User: The target is flagellar protein FliL: MLNITSLKTLLTAILLLSALQSGSALANSGGKEANAGTPTAVLEPFTVNLSSFDRYLQINITLQVASVEAADKIKLYMPVVRHSMIMLLSGKESAQIQNSEGKHALIDEIKERLNGVLGLKEHDGVTDVFFVNFVIQ

The starting binder is a nanobody, numbered sequentially: EVQLVESGGGLVQPGGSLRLSCAASGGTISTYTIGWFRQAPGKEREFVAAIKVAIGKTAYADSVKGRFTISADNSKNTAYLQMNSLKPEDTAVYYCAKIDAGVPDDWGQGTLVTVSS

Modelled complex:
């Protein structure tokens, strides 16, 4: 049978190790486990007038990014990111973005524009674009 | 036009697992990008995962990375979403869709996943 004193000593040692690890993590980074290591960034929805008369585009976008650093840059530069997206999207005619070729071109333009804003290359920045919603009204 | 049918949803306890299926007809899955999306009650639809089937390249939303795995079986013309370590916040209707140039279309009907004790 384990001695009750020995068990208390072992539990005390485990608690001290846990406290040191937790303290070190909190003191050094401030990062939270919930958001660590994500390769994606979600943008707030866009509703923009297209260049066509009485046509609107509603889209929800998830960006795939190369690193947590790229995701953090997107958050830091969010006002410029959103402005660049609005300018790009509002310059489109609905016919330009309805077929597969036009959508591929739009994806390429989004990646190029946002990576330009971030000062990154595709392999270090925005690597892909997923639309959750894409509605032209 | 491809038709997609989701299945495998149900009620599961927190920490449990489910595998969703997305069976395709009217087209060959091996040439597609297939995505999974979900919509919880009162929330906007969100991206979950995608696979470019021809090359096996995958993407995952931050909230599911490390817990969910997307895959495809060309011989069954079916994509799968393996969901492990399920949480109450994973409760939603799950949809699969063919993604064309980042845009989902050809949606399935959805399958309900409820994670509750």
């Amino acid at each position: 049978m384990l001695n009750i004193t020995s068990l208390k000593t072992l539990l005390t040692a485990i608690l001290l190790l846990s406290a040191l690890q937790s303290g070190s993590a909190l003191a050094n980074s401030g990062g939270k486990e919930a958001n660590a290591g994500t390769p994606t960034a979600v943008l707030e929805p866009f509703t923009v007038n297209l260049s066509s008369f009485d046509r609107y585009l509603q889209i929800n976008i998830t960006l795939q990014v190369a690193s947590v650093e790229a995701a953090d840059k997107i958050k830091l530069y969010m006002p410029v990111v959103r402005h660049s997206m609005i300018m790009l999207l509002s310059g489109k005619e609905s016919a330009q973005i309805q077929n597969s070729e036009g959508k591929h071109a739009l994806i390429d333009e989004i990646k190029e524009r946002l990576n330009g804003v971030l000062g990154l290359k595709e392999h270090d920045g925005v690597t892909d674009v997923f639309f959750v919603n894409f509605v032209i009204q | 036009e491809v038709q997609l049918v989701e299945s495998g949803g149900g009620l599961v306890q927190p920490g449990g697992s489910l595998r969703l299926s997305c069976a395709a007809s009217g087209g060959t899955i091996s040439t597609y990008t297939i995505g999974w999306f979900r919509q919880a009650p009162g929330k906007e639809r969100e991206f979950v995962a995608a696979i470019k089937v021809a090359i096996g390249k995958t993407a995952y939303a931050d909230s599911v990375k490390g817990r969910f795995t997307i895959s495809a079986d060309n011989s069954k013309n079916t994509a799968y979403l393996q969901m492990n370590s399920l949480k109450p916040e994973d409760t939603a209707v799950y949809y699969c869709a063919k993604i064309d140039a980042g845009v989902p279309d050809d949606w399935g009907q959805g399958t309900l996943v409820t994670v509750s004790s």

Advisor: Every structure and binding verdict here is predicted from a modelled interface, not measured.

User: The first round puts isoleucine in place of the binder's Ala59, which rests against target Phe130 from CDR2. Is the variant predicted to bind less well?

Advisor: Yes, far less well. No reliable complex emerges, perhaps because the branched side chain fits poorly here.

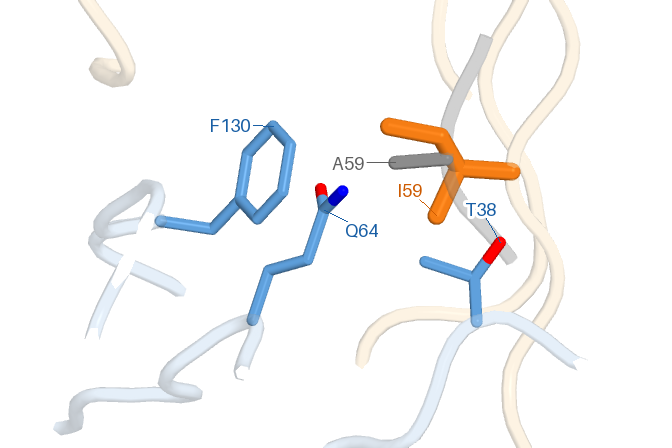
Isoleucine at binder position 59 near target Thr38, Gln64 and Phe130, with the old side chain gray, the new orange and the target blue. Only one of the repeated predictions is pictured each time, with dashes for its possible hydrogen bonds; only those that persist from model to model count as bonds in the text.

User: Next come serine in place of Lys57, which has no lasting contact, and glutamate in place of CDR3's Val103, which touches target Lys103, Phe131 and Phe134. Will predicted binding strengthen?

Advisor: Yes, greatly, making this the incumbent. Binder Glu103 forms a salt bridge with target Lys103, Ser57 grazes target Gln64, and binder Thr58 gains backbone hydrogen bonds to target Thr38. Binder Ala59 trades target Phe130 for Gln64. Charge pairing plausibly helps, though neither edit is isolated.

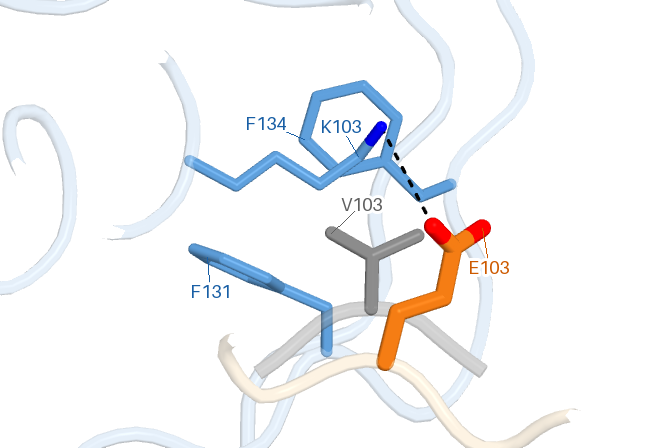
Glutamate at binder position 103 with target Lys103, Phe131 and Phe134.

User: Take isoleucine in place of Ala59, now against target Gln64, and aspartate in place of Gly102, which pairs backbones with target Phe131. Tell me whether predicted affinity rises or falls.

Advisor: It falls. The binder shifts, Ile59 meets target Thr62 and Phe130, and Asp102 hydrogen-bonds to target Ser100's backbone instead. Losing the Phe131 pairing may contribute.

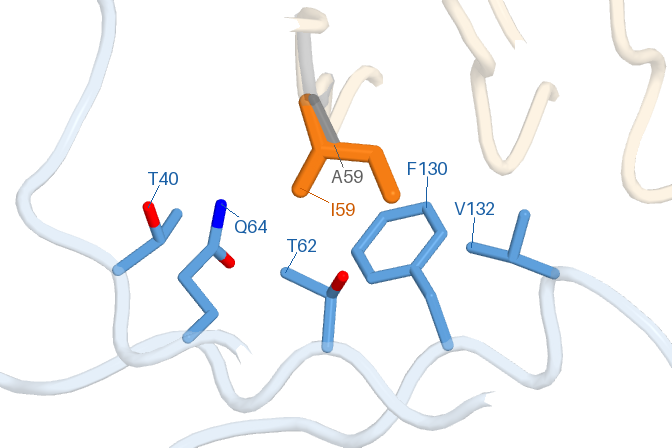
Isoleucine at binder position 59 near target Thr62, Gln64 and Phe130, with the old binder overlaid on the new pose.

User: Thr58 hydrogen-bonds to target Gly37 and Thr38, while Asp105 has no steady partner. Tighter or looser in the model with asparagine in place of each?

Advisor: Tighter, so both edits join the incumbent. Asn58 keeps the backbone bonds to target Thr38 but loses Gly37, and Asn105 stays unpartnered. These contacts don't explain the gain.

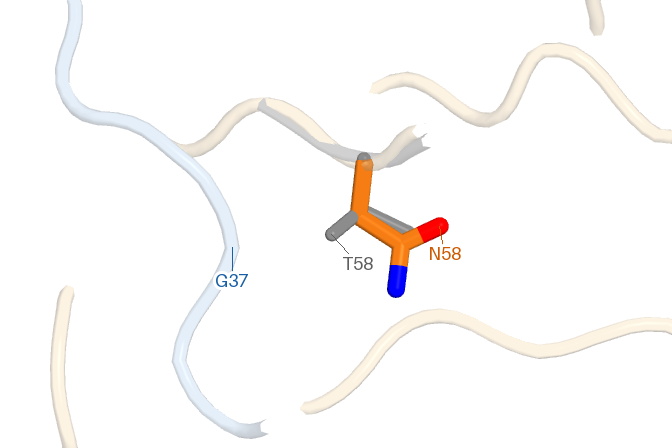
Asparagine at binder position 58 near target Gly37, with the old binder overlaid on the new pose.

User: Consider tyrosine in place of Lys52, which salt-bridges target Asp128, and phenylalanine in place of Ile99, which touches target Phe130. Is binding expected to be weaker than the incumbent's?

Advisor: Yes, much weaker, with no dependable pose. Losing the charge pair or crowding target Phe130 could be responsible.

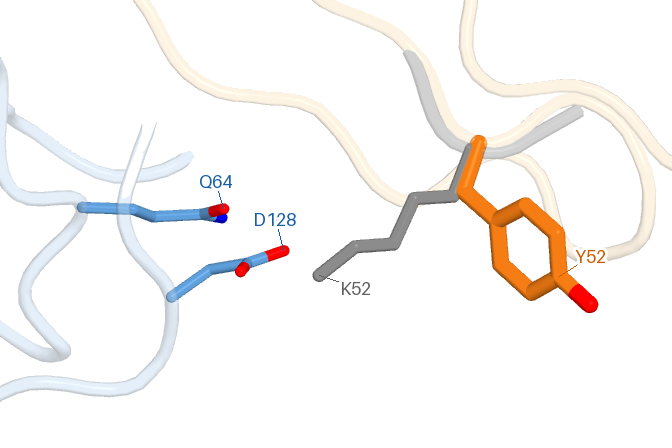
Tyrosine at binder position 52 near target Gln64 and Asp128, overlaid on the earlier pose.

User: Will isoleucine in place of Gly102, paired with target Phe131, and arginine in place of Glu103, paired with target Lys103, strengthen modelled binding?

Advisor: No, it weakens sharply, and the placement becomes uncertain. Arginine may repel the target lysine, and isoleucine may obstruct the backbone pairing.

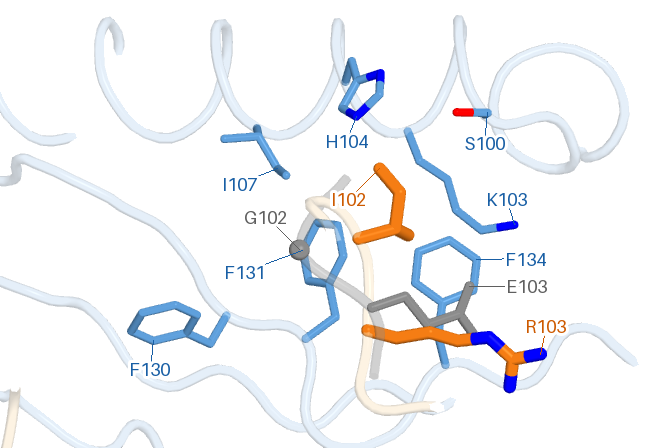
Binder Ile102 and Arg103 near target Lys103, Ile107 and Phe131.

User: This round has arginine in place of Asn58, backbone-bonded to target Thr38, and isoleucine in place of Ala59, against target Gln64. Is affinity predicted to rise or fall?

Advisor: It falls steeply, without a credible complex. Isoleucine alone was damaging earlier, so arginine's share is unclear.

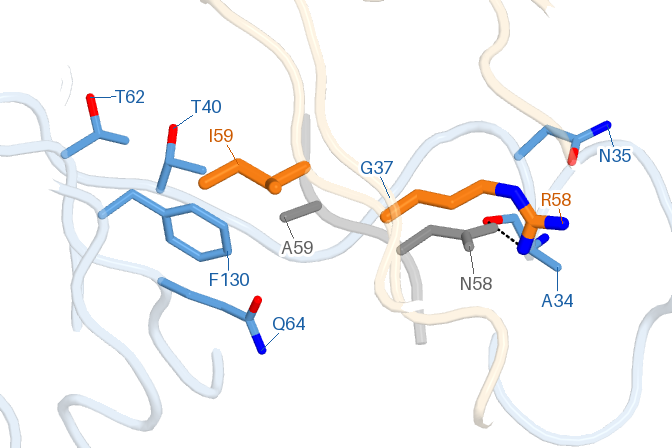
Binder Arg58 and Ile59 near target Gly37, Gln64 and Phe130.

User: Lys52 pairs with target Asp128, and Gly102 with target Phe131. Tighter or looser predicted binding with valine in place of Lys52 and arginine in place of Gly102?

Advisor: Far looser, with no trustworthy pose. Valine cannot form the salt bridge, and arginine probably needs more room than glycine's site offers.

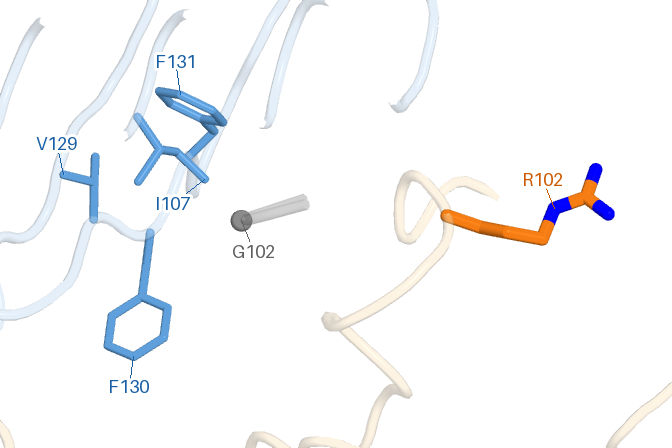
Arginine at binder position 102 near target Ile107, Val129 and Phe131, overlaid on the earlier pose.

User: Take valine in place of Ile99, against target Phe130, and glutamate in place of Ala101, against target Ser100, Lys103 and His104. Does predicted binding suffer?

Advisor: No, it is about the same, and the incumbent stays. Those contacts persist, and Glu101 adds a hydrogen bond to target His104, perhaps only repaying the cost of shedding water.

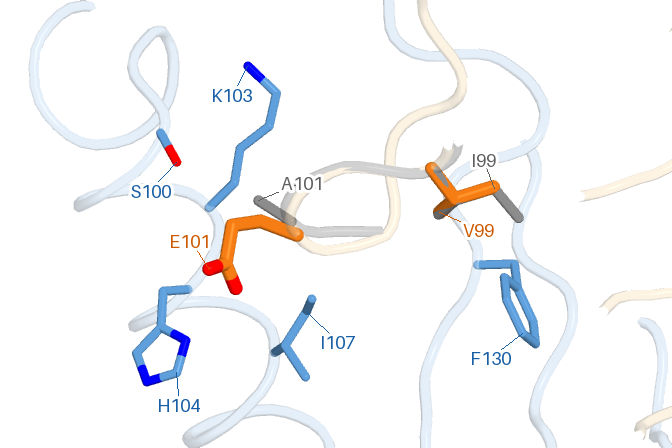
Binder Glu101 and Val99 with target Ser100, Lys103, His104 and Phe130.

User: Will valine in place of Ala59, which touches target Gln64, make modelled binding stronger?

Advisor: No, much weaker. Val59 touches target Thr40, Gln64 and Phe130, but the pose moves and binder Tyr60 loses its backbone pairing with target Thr38 and Thr40. The branched side chain may pry those backbones apart.

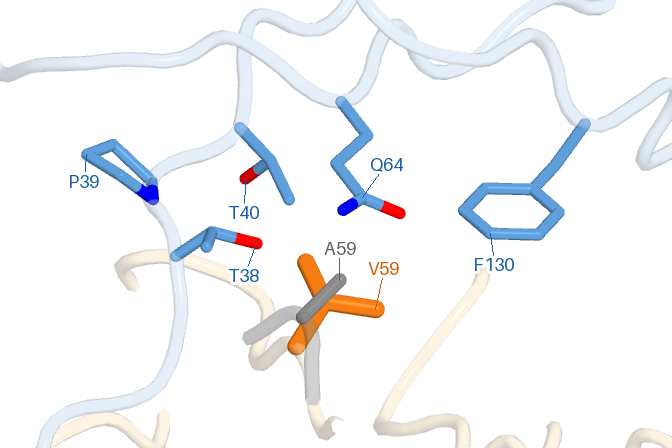
Valine at binder position 59 with target Thr40, Gln64 and Phe130.

User: CDR1's Tyr32 has no lasting target contact. Tell me whether phenylalanine in place of it gains or loses predicted affinity.

Advisor: Neither, so the incumbent stands. The pose shifts, but Phe32 also lacks steady contacts, suggesting the hydroxyl matters little.

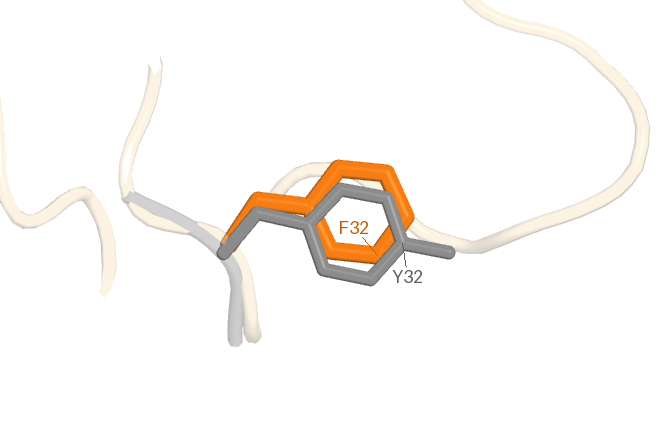
Phenylalanine at binder position 32, with the old binder overlaid on the new pose and no target residue close enough to draw.

User: Now comes tyrosine in place of Ala59, against target Gln64, with methionine in place of Pro104, which brushes target Phe131 and Val132. Is the prediction tighter or looser?

Advisor: Much looser, with no convincing complex. Tyrosine may be too large, or CDR3 may need proline's rigidity.

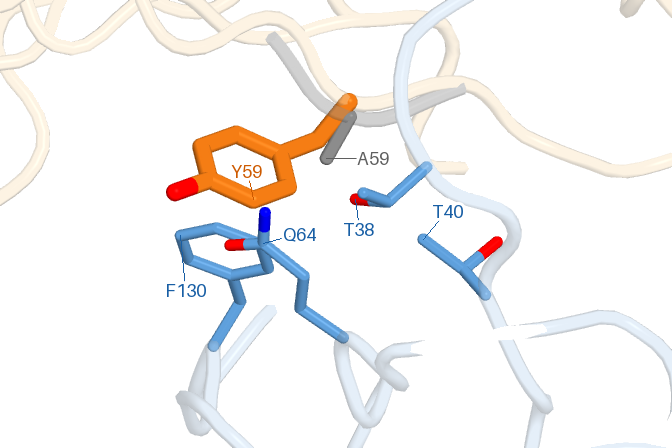
Tyrosine at binder position 59 near target Thr40, Gln64 and Phe130, overlaid on the earlier pose.

User: Ala50 touches target Phe130, and Gly102 bonds to target Phe131. With proline in place of each, is the binder expected to bind less well?

Advisor: Yes, far less well, and its placement is unreliable. Proline has no backbone hydrogen to donate, which could disrupt the Phe131 pairing or the binder's own strand at 50.

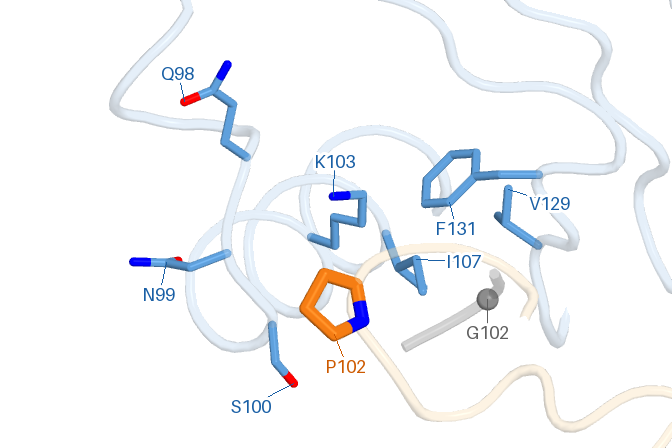
Proline at binder position 102 near target Ser100, Val129 and Phe131, overlaid on the earlier pose.

User: Will isoleucine in place of Ala59, against target Gln64, and asparagine in place of Gly102, bonded to target Phe131, improve predicted binding?

Advisor: No, it drops sharply, leaving no reliable pose. Isoleucine could account for that alone, so asparagine's effect is unresolved.

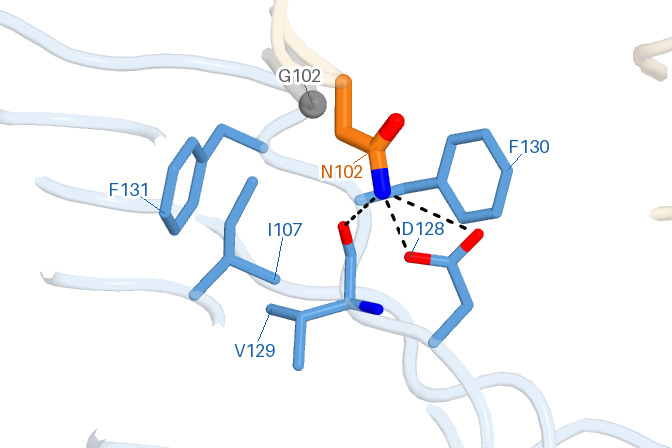
Asparagine at binder position 102 near target Val129, Phe130 and Phe131.

User: Consider leucine in place of Asn58, backbone-bonded to target Thr38, and arginine in place of Glu103, salt-bridged to target Lys103. Is modelled affinity gained or lost?

Advisor: Lost, by a wide margin, with no dependable complex. Repulsion from the target lysine is again plausible, though leucine may contribute.

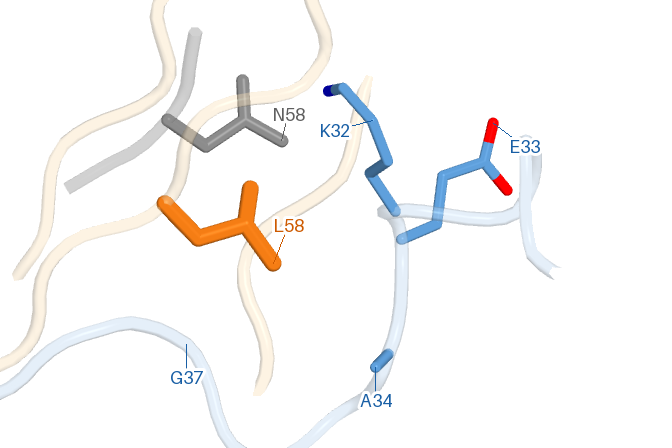
Leucine at binder position 58 near target Lys32, Glu33, Ala34 and Gly37.

User: Tighter or looser predicted binding with proline in place of Ala59, which rests on target Gln64?

Advisor: Tighter, giving a new incumbent. Pro59 touches target Gln64 and Phe130, and binder Lys52 gains a hydrogen bond to that glutamine, although a few neighboring contacts disappear. Valine reached Phe130 too, so proline's advantage may be a compact ring that steadies the backbone and preserves binder Tyr60's pairing.

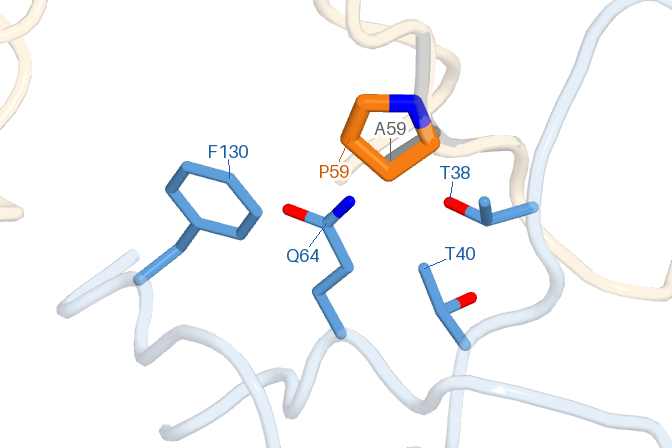
Proline at binder position 59 with target Thr40, Gln64 and Phe130.

User: With serine in place of Pro59, which touches target Gln64 and Phe130, is binding predicted to weaken?

Advisor: Yes, greatly. Ser59 hydrogen-bonds to target Gln64 but leaves Phe130, while binder Lys52 and Ser57 lose their bonds to that glutamine. Smallness seems insufficient, and the hydroxyl may compete with its neighbors.

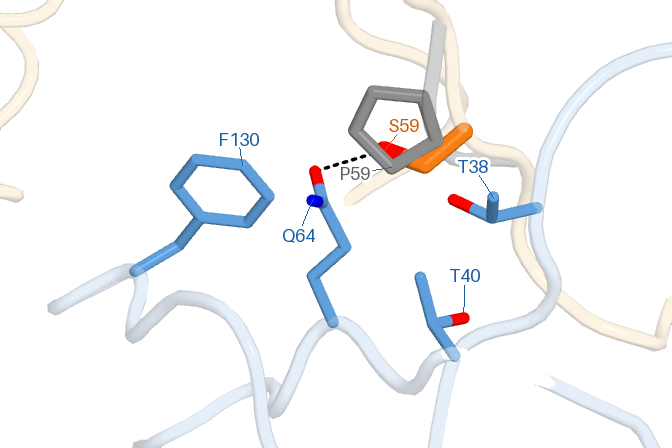
Serine at binder position 59 with target Gln64 and Phe130.

User: Lys52 and Ser57 both hydrogen-bond to target Gln64, and Lys52 salt-bridges target Asp128. Will tyrosine in place of Lys52 and arginine in place of Ser57 strengthen computed binding?

Advisor: No, it is much weaker. Tyr52 hydrogen-bonds to target Gln64 and Asp128, and Arg57 touches target Thr38. The salt bridge disappears, as does binder Tyr60's backbone pairing with target Thr40, and either loss could matter.

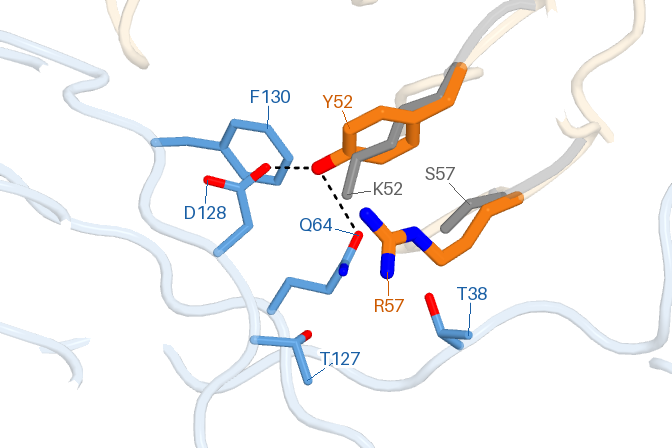
Binder Tyr52 and Arg57 with target Thr38, Gln64 and Asp128, with the old binder overlaid on the new pose.

User: Which design is best overall?

Advisor: The one carrying Ser57, Asn58, Pro59, Glu103 and Asn105, predicted to bind far better than the start: EVQLVESGGGLVQPGGSLRLSCAASGGTISTYTIGWFRQAPGKEREFVAAIKVAIGSNPYADSVKGRFTISADNSKNTAYLQMNSLKPEDTAVYYCAKIDAGEPNDWGQGTLVTVSS

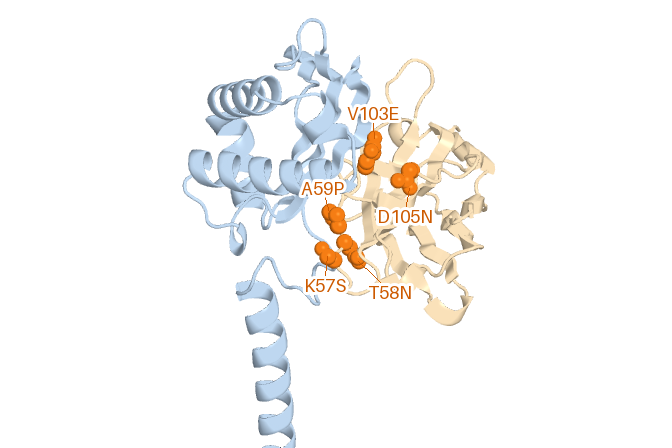
The final complex, with the target pale blue, the binder pale orange and side chains differing from the start as orange spheres.

User: What does this target want from a binder?

Advisor: The predictions favor backbone pairing in two places: binder Asn58 and Tyr60 with target Thr38 and Thr40, and binder Gly102 with target Phe131. Between them, binder Phe37, Phe47, Pro59 and Ile99 provide nonpolar cover for target Phe130 and Val132. Binder Lys52 and Glu103 supply opposite charges to target Asp128 and Lys103, while binder Ser57 and Glu44 hydrogen-bond to target Gln64 and Asn60.

Binder position 59 does best with compact, rigid proline, followed by alanine, and branched, aromatic or polar residues look best avoided there. The predictions also disfavor replacing Gly102 or Lys52, or making binder position 103 positive, although those edits always came with others. Extra contacts alone do not ensure better predicted binding, especially when they cost a backbone pairing.